# A helical minibinder against azurin iso-2

The starting design is a 76-residue minibinder that lays two helices across a mostly loop-built surface of azurin iso-2 from Methylomonas sp.

Target sequence: ASCETTVTSGDTMTYSTRSISVPASCAEFTVNFEHKGHMPKTGMGHNWVLAKSADVGDVAKEGAHAGADNNFVTPGDKRVIAFTPIIGGGEKTSVKFKVSALSKDEAYTYFCSYPGHFSMMRGTLKLEE

Starting binder: QSFFDYKSPEFDKRFEEFMIRLNAILFDRLGEEYLALLEEDGLSEDEAMAKLEDKAKAYAAIIKMAYDLYAELRAQ

Structure prediction before any mutation:
Amino acid sequence: ASCETTVTSGDTMTYSTRSISVPASCAEFTVNFEHKGHMPKTGMGHNWVLAKSADVGDVAKEGAHAGADNNFVTPGDKRVIAFTPIIGGGEKTSVKFKVSALSKDEAYTYFCSYPGHFSMMRGTLKLEE
Amino acid sequence: QSFFDYKSPEFDKRFEEFMIRLNAILFDRLGEEYLALLEEDGLSEDEAMAKLEDKAKAYAAIIKMAYDLYAELRAQ
């Protein structure tokens, strides 16, 4: 099992997958995130933000107020397990997080925090034993 | 300096703010429809996405059109 995955997006509010499994054998897990579209980040920007599923709505709504300079993620938000910057078409980024931050008893969701995107632009993430 | 200057940093910033708000208006409403299909109508995510596909494409086209017009103004 790989401790790394690649997620892509484009000029719509979609990720290339709706689920990610993180092997429990990994000490750290890396998400490589690519925007395959043509729109700049100011028009159809996306990021990859990970939180407990129950926290997504509040994280996303508060993040929208944090503004573009903060990648629509509230600085210091302890509910955010990992996040990437907002990227636009042709751009790539990555984020790494400690697998010890996850519990098998908890539901996790990754989503785009660009204002308006989080409801439809999301997927599940789970710790796989 | 005049804010009618389509090549100014001030115009670029106001357009970015407009695009952020445009995304929020269009996709918050679409998101509410999506969640209602899941929660009230009991659809799967795939079924709900399929029902809203044309509207999602139309909203994405609105976003693209706004950006294309901005780019044309900048180029003149």

On helix 1, binder N23 hydrogen-bonds to target H117 and the G43 backbone, while binder F27 rests against target M13, M44 and G116. Helix 2 reaches from target R18 to M39 and P40.

All structures and effects here come from computational prediction, and none is measured. Each variant makes replacements in the best binder so far, called the incumbent.

## The center and flanks of the interface

Binder I63 touches target M39 and M44. Does I63→V give better predicted affinity than the starting design has?

Prediction: No, about equal affinity. Valine reaches both methionines, so the extra carbon of isoleucine seems dispensable. The starting design stays.

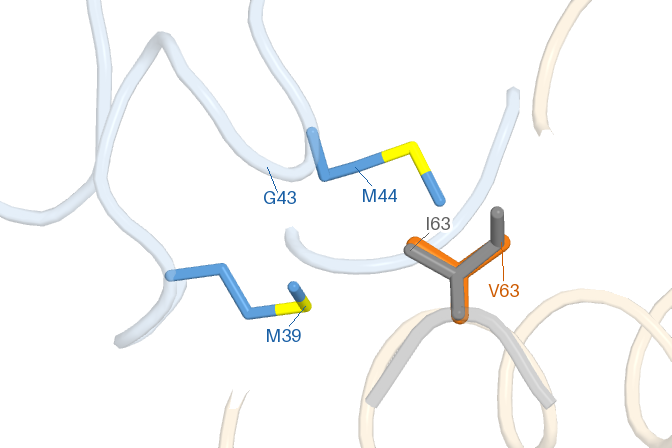
I63→V beside target M39, G43 and M44, with the old side chain gray, the new one orange and target residues blue. The close-ups each come from a single predicted structure, whose polar contacts are dashed; a bond that most other predictions lack is treated as absent in the text.

Besides making its hydrogen bonds, binder N23 leans on target Y114, and binder A24 meets target P115. Do N23→Y and A24→S together reduce modelled affinity?

Prediction: Yes, affinity seems to fall sharply, and both are discarded. Tyrosine keeps the bond to target G43 but loses the one to H117, and serine only grazes P115. Binder F27 and I63 also leave target M44. A bulky ring may disrupt a closely fitted polar site, though neither replacement is tested alone.

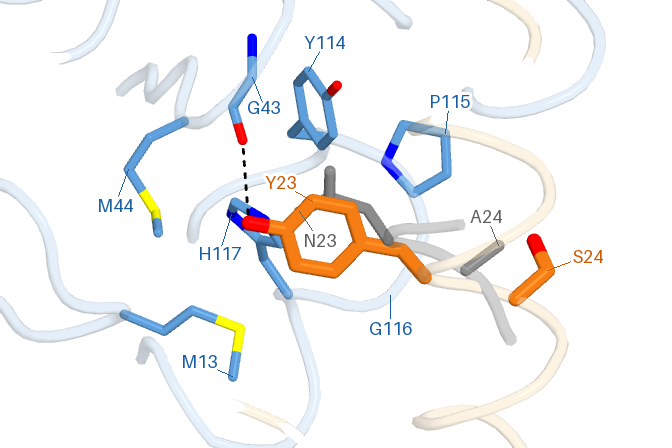
N23→Y and A24→S among target G43, Y114, P115 and H117.

Binder E16 lies against target T42. Is the E16→Y variant expected to be a weaker or stronger partner?

Prediction: Weaker, it appears, so glutamate stays. Tyrosine adds target K41 and A68, but binder N23 loses its bond to target G43, and binder D46 its salt bridge to target R18. Accommodating the ring may shift the whole binder.

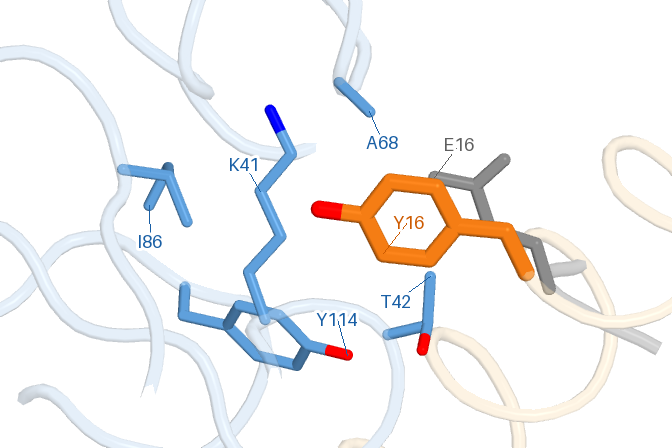
E16→Y near target K41, T42 and A68.

Binder D28 just brushes target G116. Does D28→L give better computed affinity than the incumbent has?

Prediction: No, about equal affinity, and it is not kept. Leucine sits more fully against target G116, but a glycine probably offers little surface to bury.

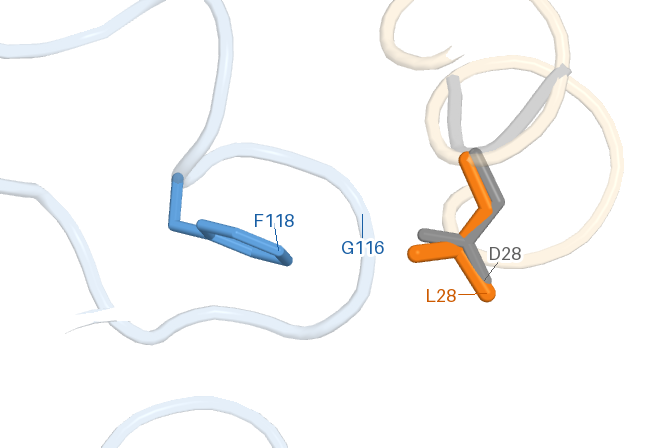
D28→L beside target G116 and F118.

## Around target R18 and the M39–T42 stretch

Binder M49 rests on target M120. Does M49→R reduce predicted affinity?

Prediction: No, affinity seems to increase slightly, and this variant becomes the incumbent. Arginine hydrogen-bonds to the backbone of target M120 and R122 and lies against R18. The new bonds may just outweigh the cost of bringing two positive charges together.

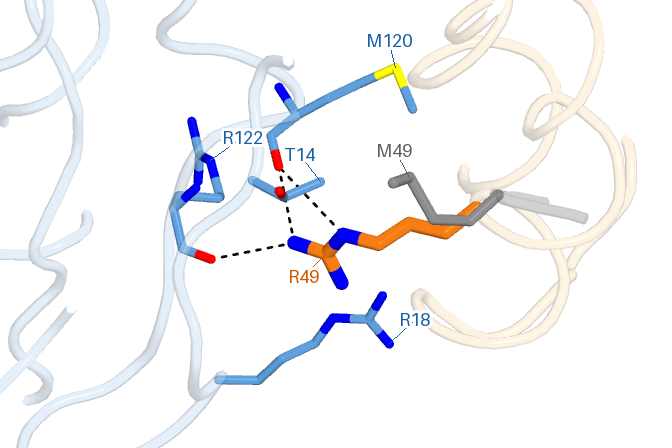
M49→R among target R18, M120 and R122.

Back at binder E16, which touches target T42, is the E16→H variant modelled as a weaker or stronger partner?

Prediction: Apparently neither, so the incumbent holds. Histidine adds a hydrogen bond to target T42, while binder R49 loses its bond to target R122. Gain and loss may cancel.

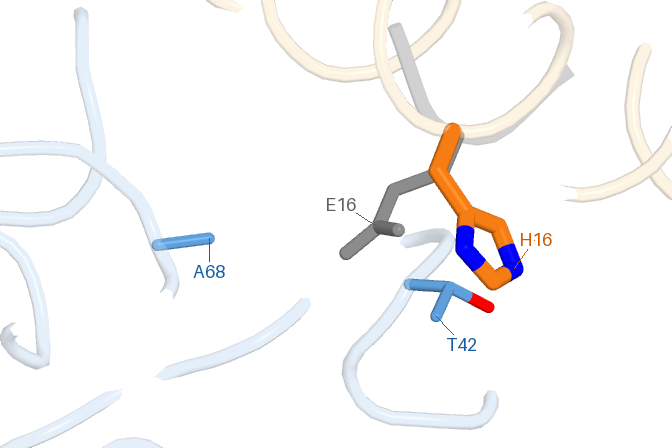
E16→H beside target T42 and A68.

Binder K64 contacts target M39, and binder Y67 covers target M39 and P40. Do K64→W and Y67→T give better predicted affinity?

Prediction: No, about equal affinity, and neither is kept. Tryptophan still meets target M39, while threonine reaches only P40. Bulk added at one position may offset bulk removed at the other.

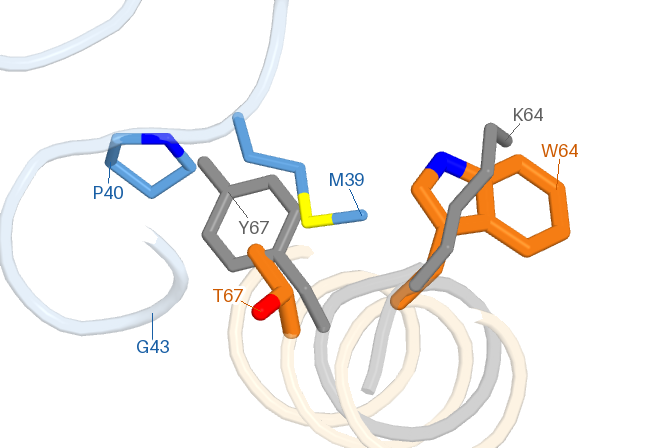
K64→W and Y67→T near target M39, P40 and G43.

Binder R49 lies by target R18 and bonds to the backbone of M120 and R122. Does R49→Q reduce computed affinity?

Prediction: Yes, affinity seems to decrease, so arginine stays. Glutamine hydrogen-bonds to target R18 and touches M120, and binder E45 gains salt bridges to target R18 and R122. The backbone bonds vanish, however, suggesting that they matter more than relief of the charge repulsion.

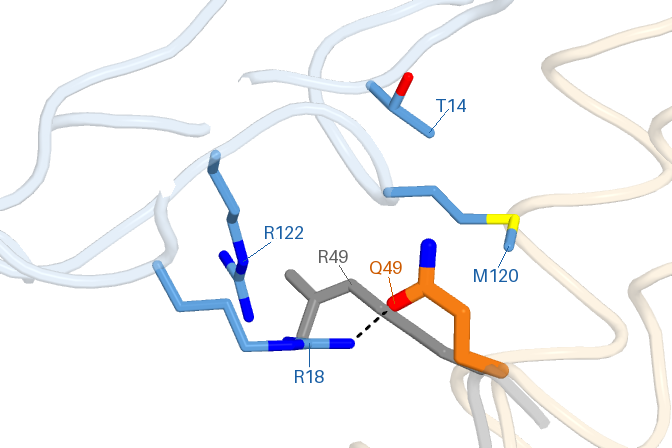
R49→Q among target R18, M120 and R122.

## The target F72 and M13 patches

Binder I20 sits against target F72 and P115. Is the I20→L variant predicted to be a weaker or stronger partner?

Prediction: Weaker, it appears, and it is dropped. Leucine keeps target F72 but trades P115 for Y114, and binder A24 also loses target P115. Its different branching may push the neighboring part of the helix out of place.

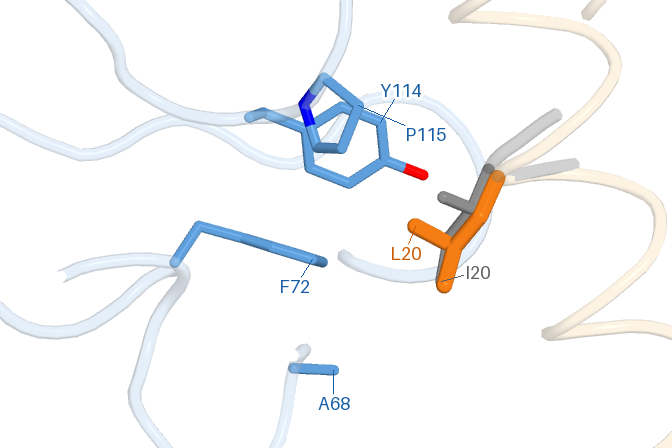
I20→L beside target F72, Y114 and P115.

Binder I20 thus still meets target F72 and P115, while binder A56 has no consistent partner. Do I20→A and A56→F give better modelled affinity?

Prediction: Yes, better affinity, and both enter the incumbent. Alanine keeps target F72, phenylalanine reaches target T12 and M13, and binder K13 gains a salt bridge to target D69. Trimming one helix while filling a gap beside the other may seat the binder better, but neither replacement can take sole credit.

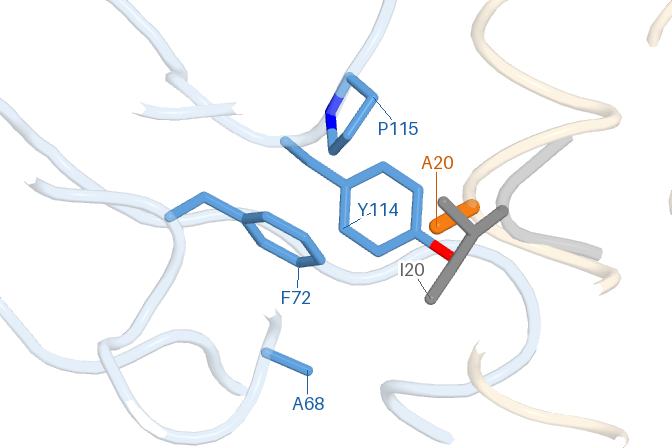
I20→A near target F72, Y114 and P115.

## The rim and neighboring loops

Binder R29 makes no lasting target contact, and binder L35 now rests on target S119. Do R29→K and L35→V reduce predicted affinity?

Prediction: No, affinity seems steady, and the incumbent remains. Lysine also finds no partner, and valine scarcely reaches target S119, suggesting that this contact contributes little.

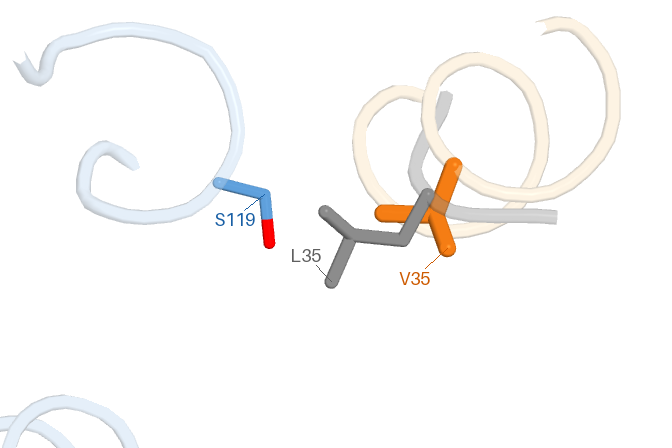
L35→V beside target S119.

Binder L35 touches target S119, and binder F56 covers target T12 and M13. Is a variant with L35→E and F56→Q expected to be a weaker or stronger partner?

Prediction: Apparently neither, so the pair is set aside. Glutamate skims target S119 and R122, while glutamine keeps M13. An aromatic ring at binder position 56 therefore seems unnecessary, at least in this pairing.

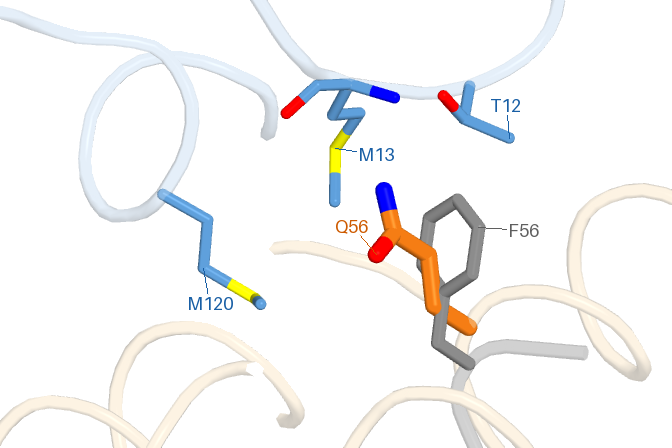
F56→Q near target T12, M13 and M120.

Binder D68 has no regular contact with the target. Does D68→Q give better computed affinity?

Prediction: No, about equal affinity, and aspartate stays. Glutamine is just as uninvolved, which probably explains why removing the charge matters so little.

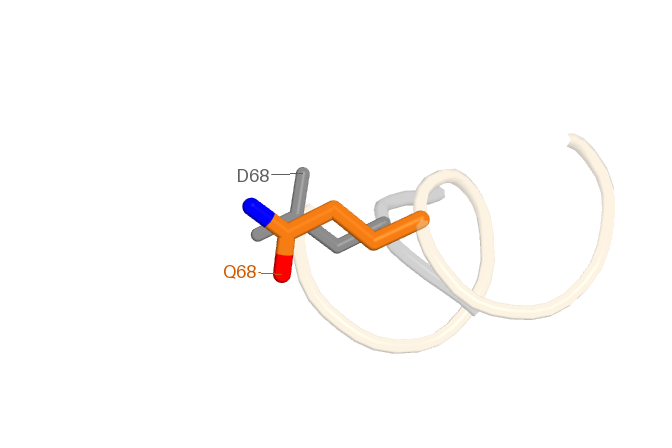
D68→Q, with no target residue near enough to draw.

Binder A24 nestles against target P115. Does A24→N reduce modelled affinity?

Prediction: No, affinity seems steady, and alanine is retained. Asparagine keeps that contact, and hydrogen bonds form to the backbone of target P115 and G116. The contacts do not explain why this brings no gain.

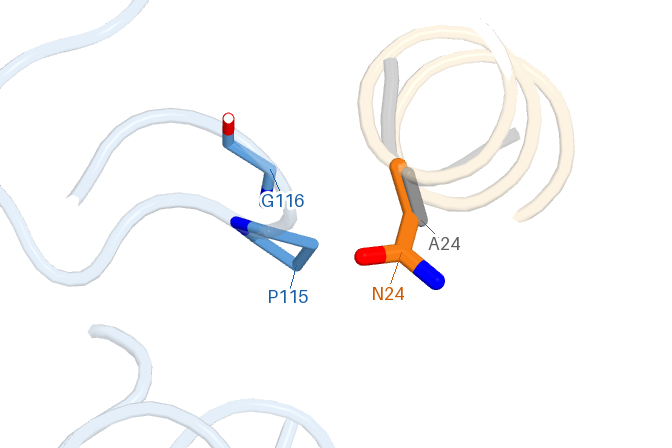
A24→N beside target P115 and G116.

## Beside target P40 and F72

Binder Y67 lies over target M39 and P40. Is the Y67→L variant predicted to be a weaker or stronger partner?

Prediction: Slightly stronger, it appears, and it becomes the incumbent. Leucine touches target P40 and G43, while binder I63 picks up target M39 and G43. A smaller nonpolar side chain may let this end of helix 2 settle more snugly.

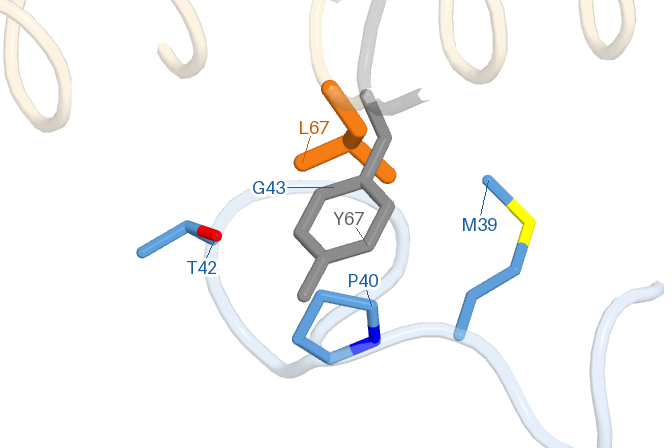
Y67→L near target M39, P40 and G43.

Binder L67 contacts target P40 and G43. Does L67→M give better modelled affinity than the incumbent has?

Prediction: No, about equal affinity, so leucine stays. Methionine keeps both contacts and adds target T42. The two nonpolar side chains seem to do much the same job.

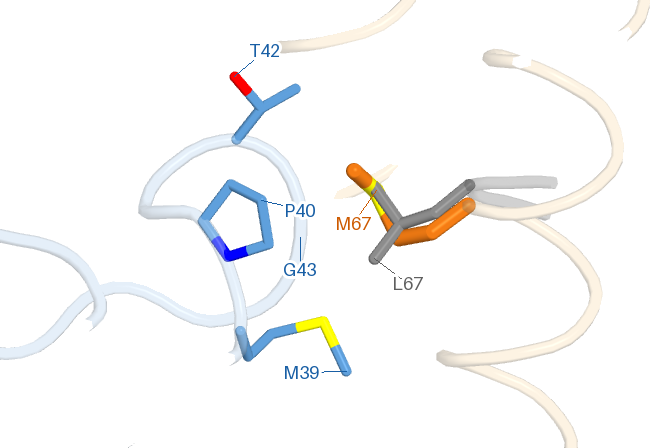
L67→M near target P40, T42 and G43.

With binder L67 still on target P40 and G43, does L67→R reduce predicted affinity?

Prediction: Yes, affinity seems to decrease, and the replacement is dropped. Arginine meets target M39 and P40 but not G43, and binder I63 loses target M39. A long, charged side chain probably suits this largely nonpolar patch less well.

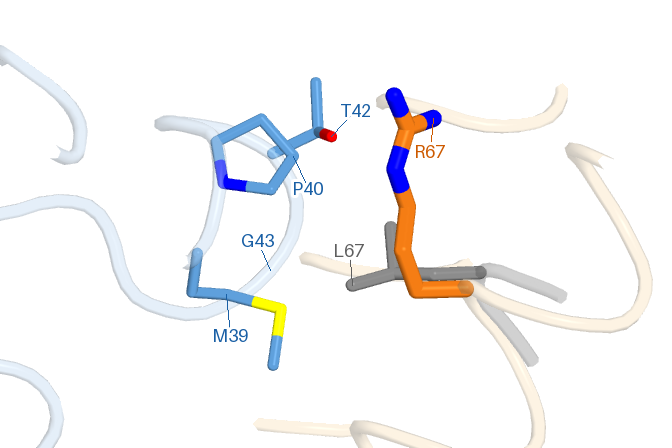
L67→R near target M39, P40 and G43.

Binder A20 touches target F72. Is the A20→T variant expected to be a weaker or stronger partner?

Prediction: Apparently neither, and alanine stays. Threonine keeps target F72 and adds P115. The site seems to accept a small branched side chain without rewarding the extra contact.

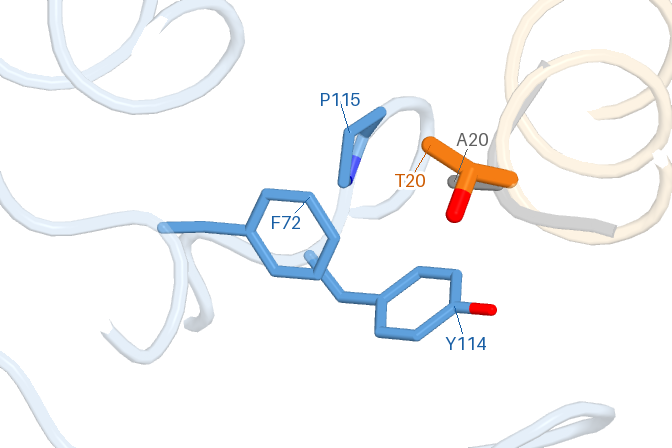
A20→T beside target F72, Y114 and P115.

## The interface as a whole

The best design carries I20→A, M49→R, A56→F and Y67→L. It is predicted to be a far better partner than the starting design, and its interface is modelled with confidence.

Final binder: QSFFDYKSPEFDKRFEEFMARLNAILFDRLGEEYLALLEEDGLSEDEARAKLEDKFKAYAAIIKMALDLYAELRAQ

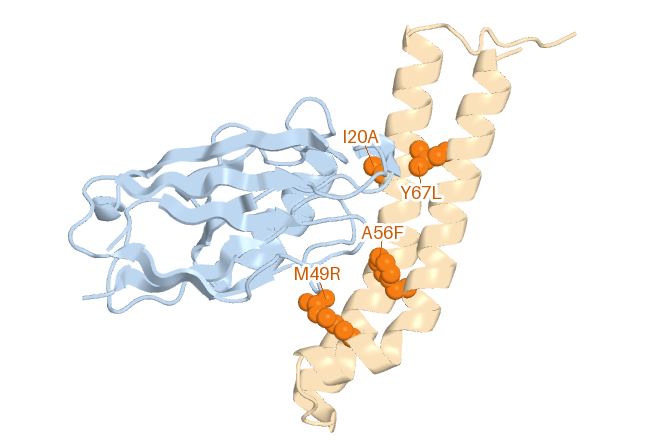
The final complex, with the target pale blue, the binder pale orange and side chains that differ from the start as orange spheres.

The predictions favor a helix 1 in which binder N23 hydrogen-bonds to target G43 and H117, while binder F27, L30 and Y34 cover target M13, M44 and M120. Those three binder residues are never varied, so their role is inferred from contacts alone. Alanine or threonine suits binder position 20, facing target F72, in designs where binder position 56 is large enough to reach target M13.

On helix 2, the predictions favor arginine at position 49, bonding to the target backbone despite the nearby positive charge, and leucine or methionine at position 67, against target P40. The replacements tried at binder positions 28, 29, 35 and 68 make little difference.

The predictions disfavor tyrosine at binder position 16, leucine at 20, glutamine at 49, arginine at 67 and, above all, tyrosine at 23 paired with serine at 24. Added contacts alone do not ensure better predicted affinity, so check what each replacement costs elsewhere in the interface.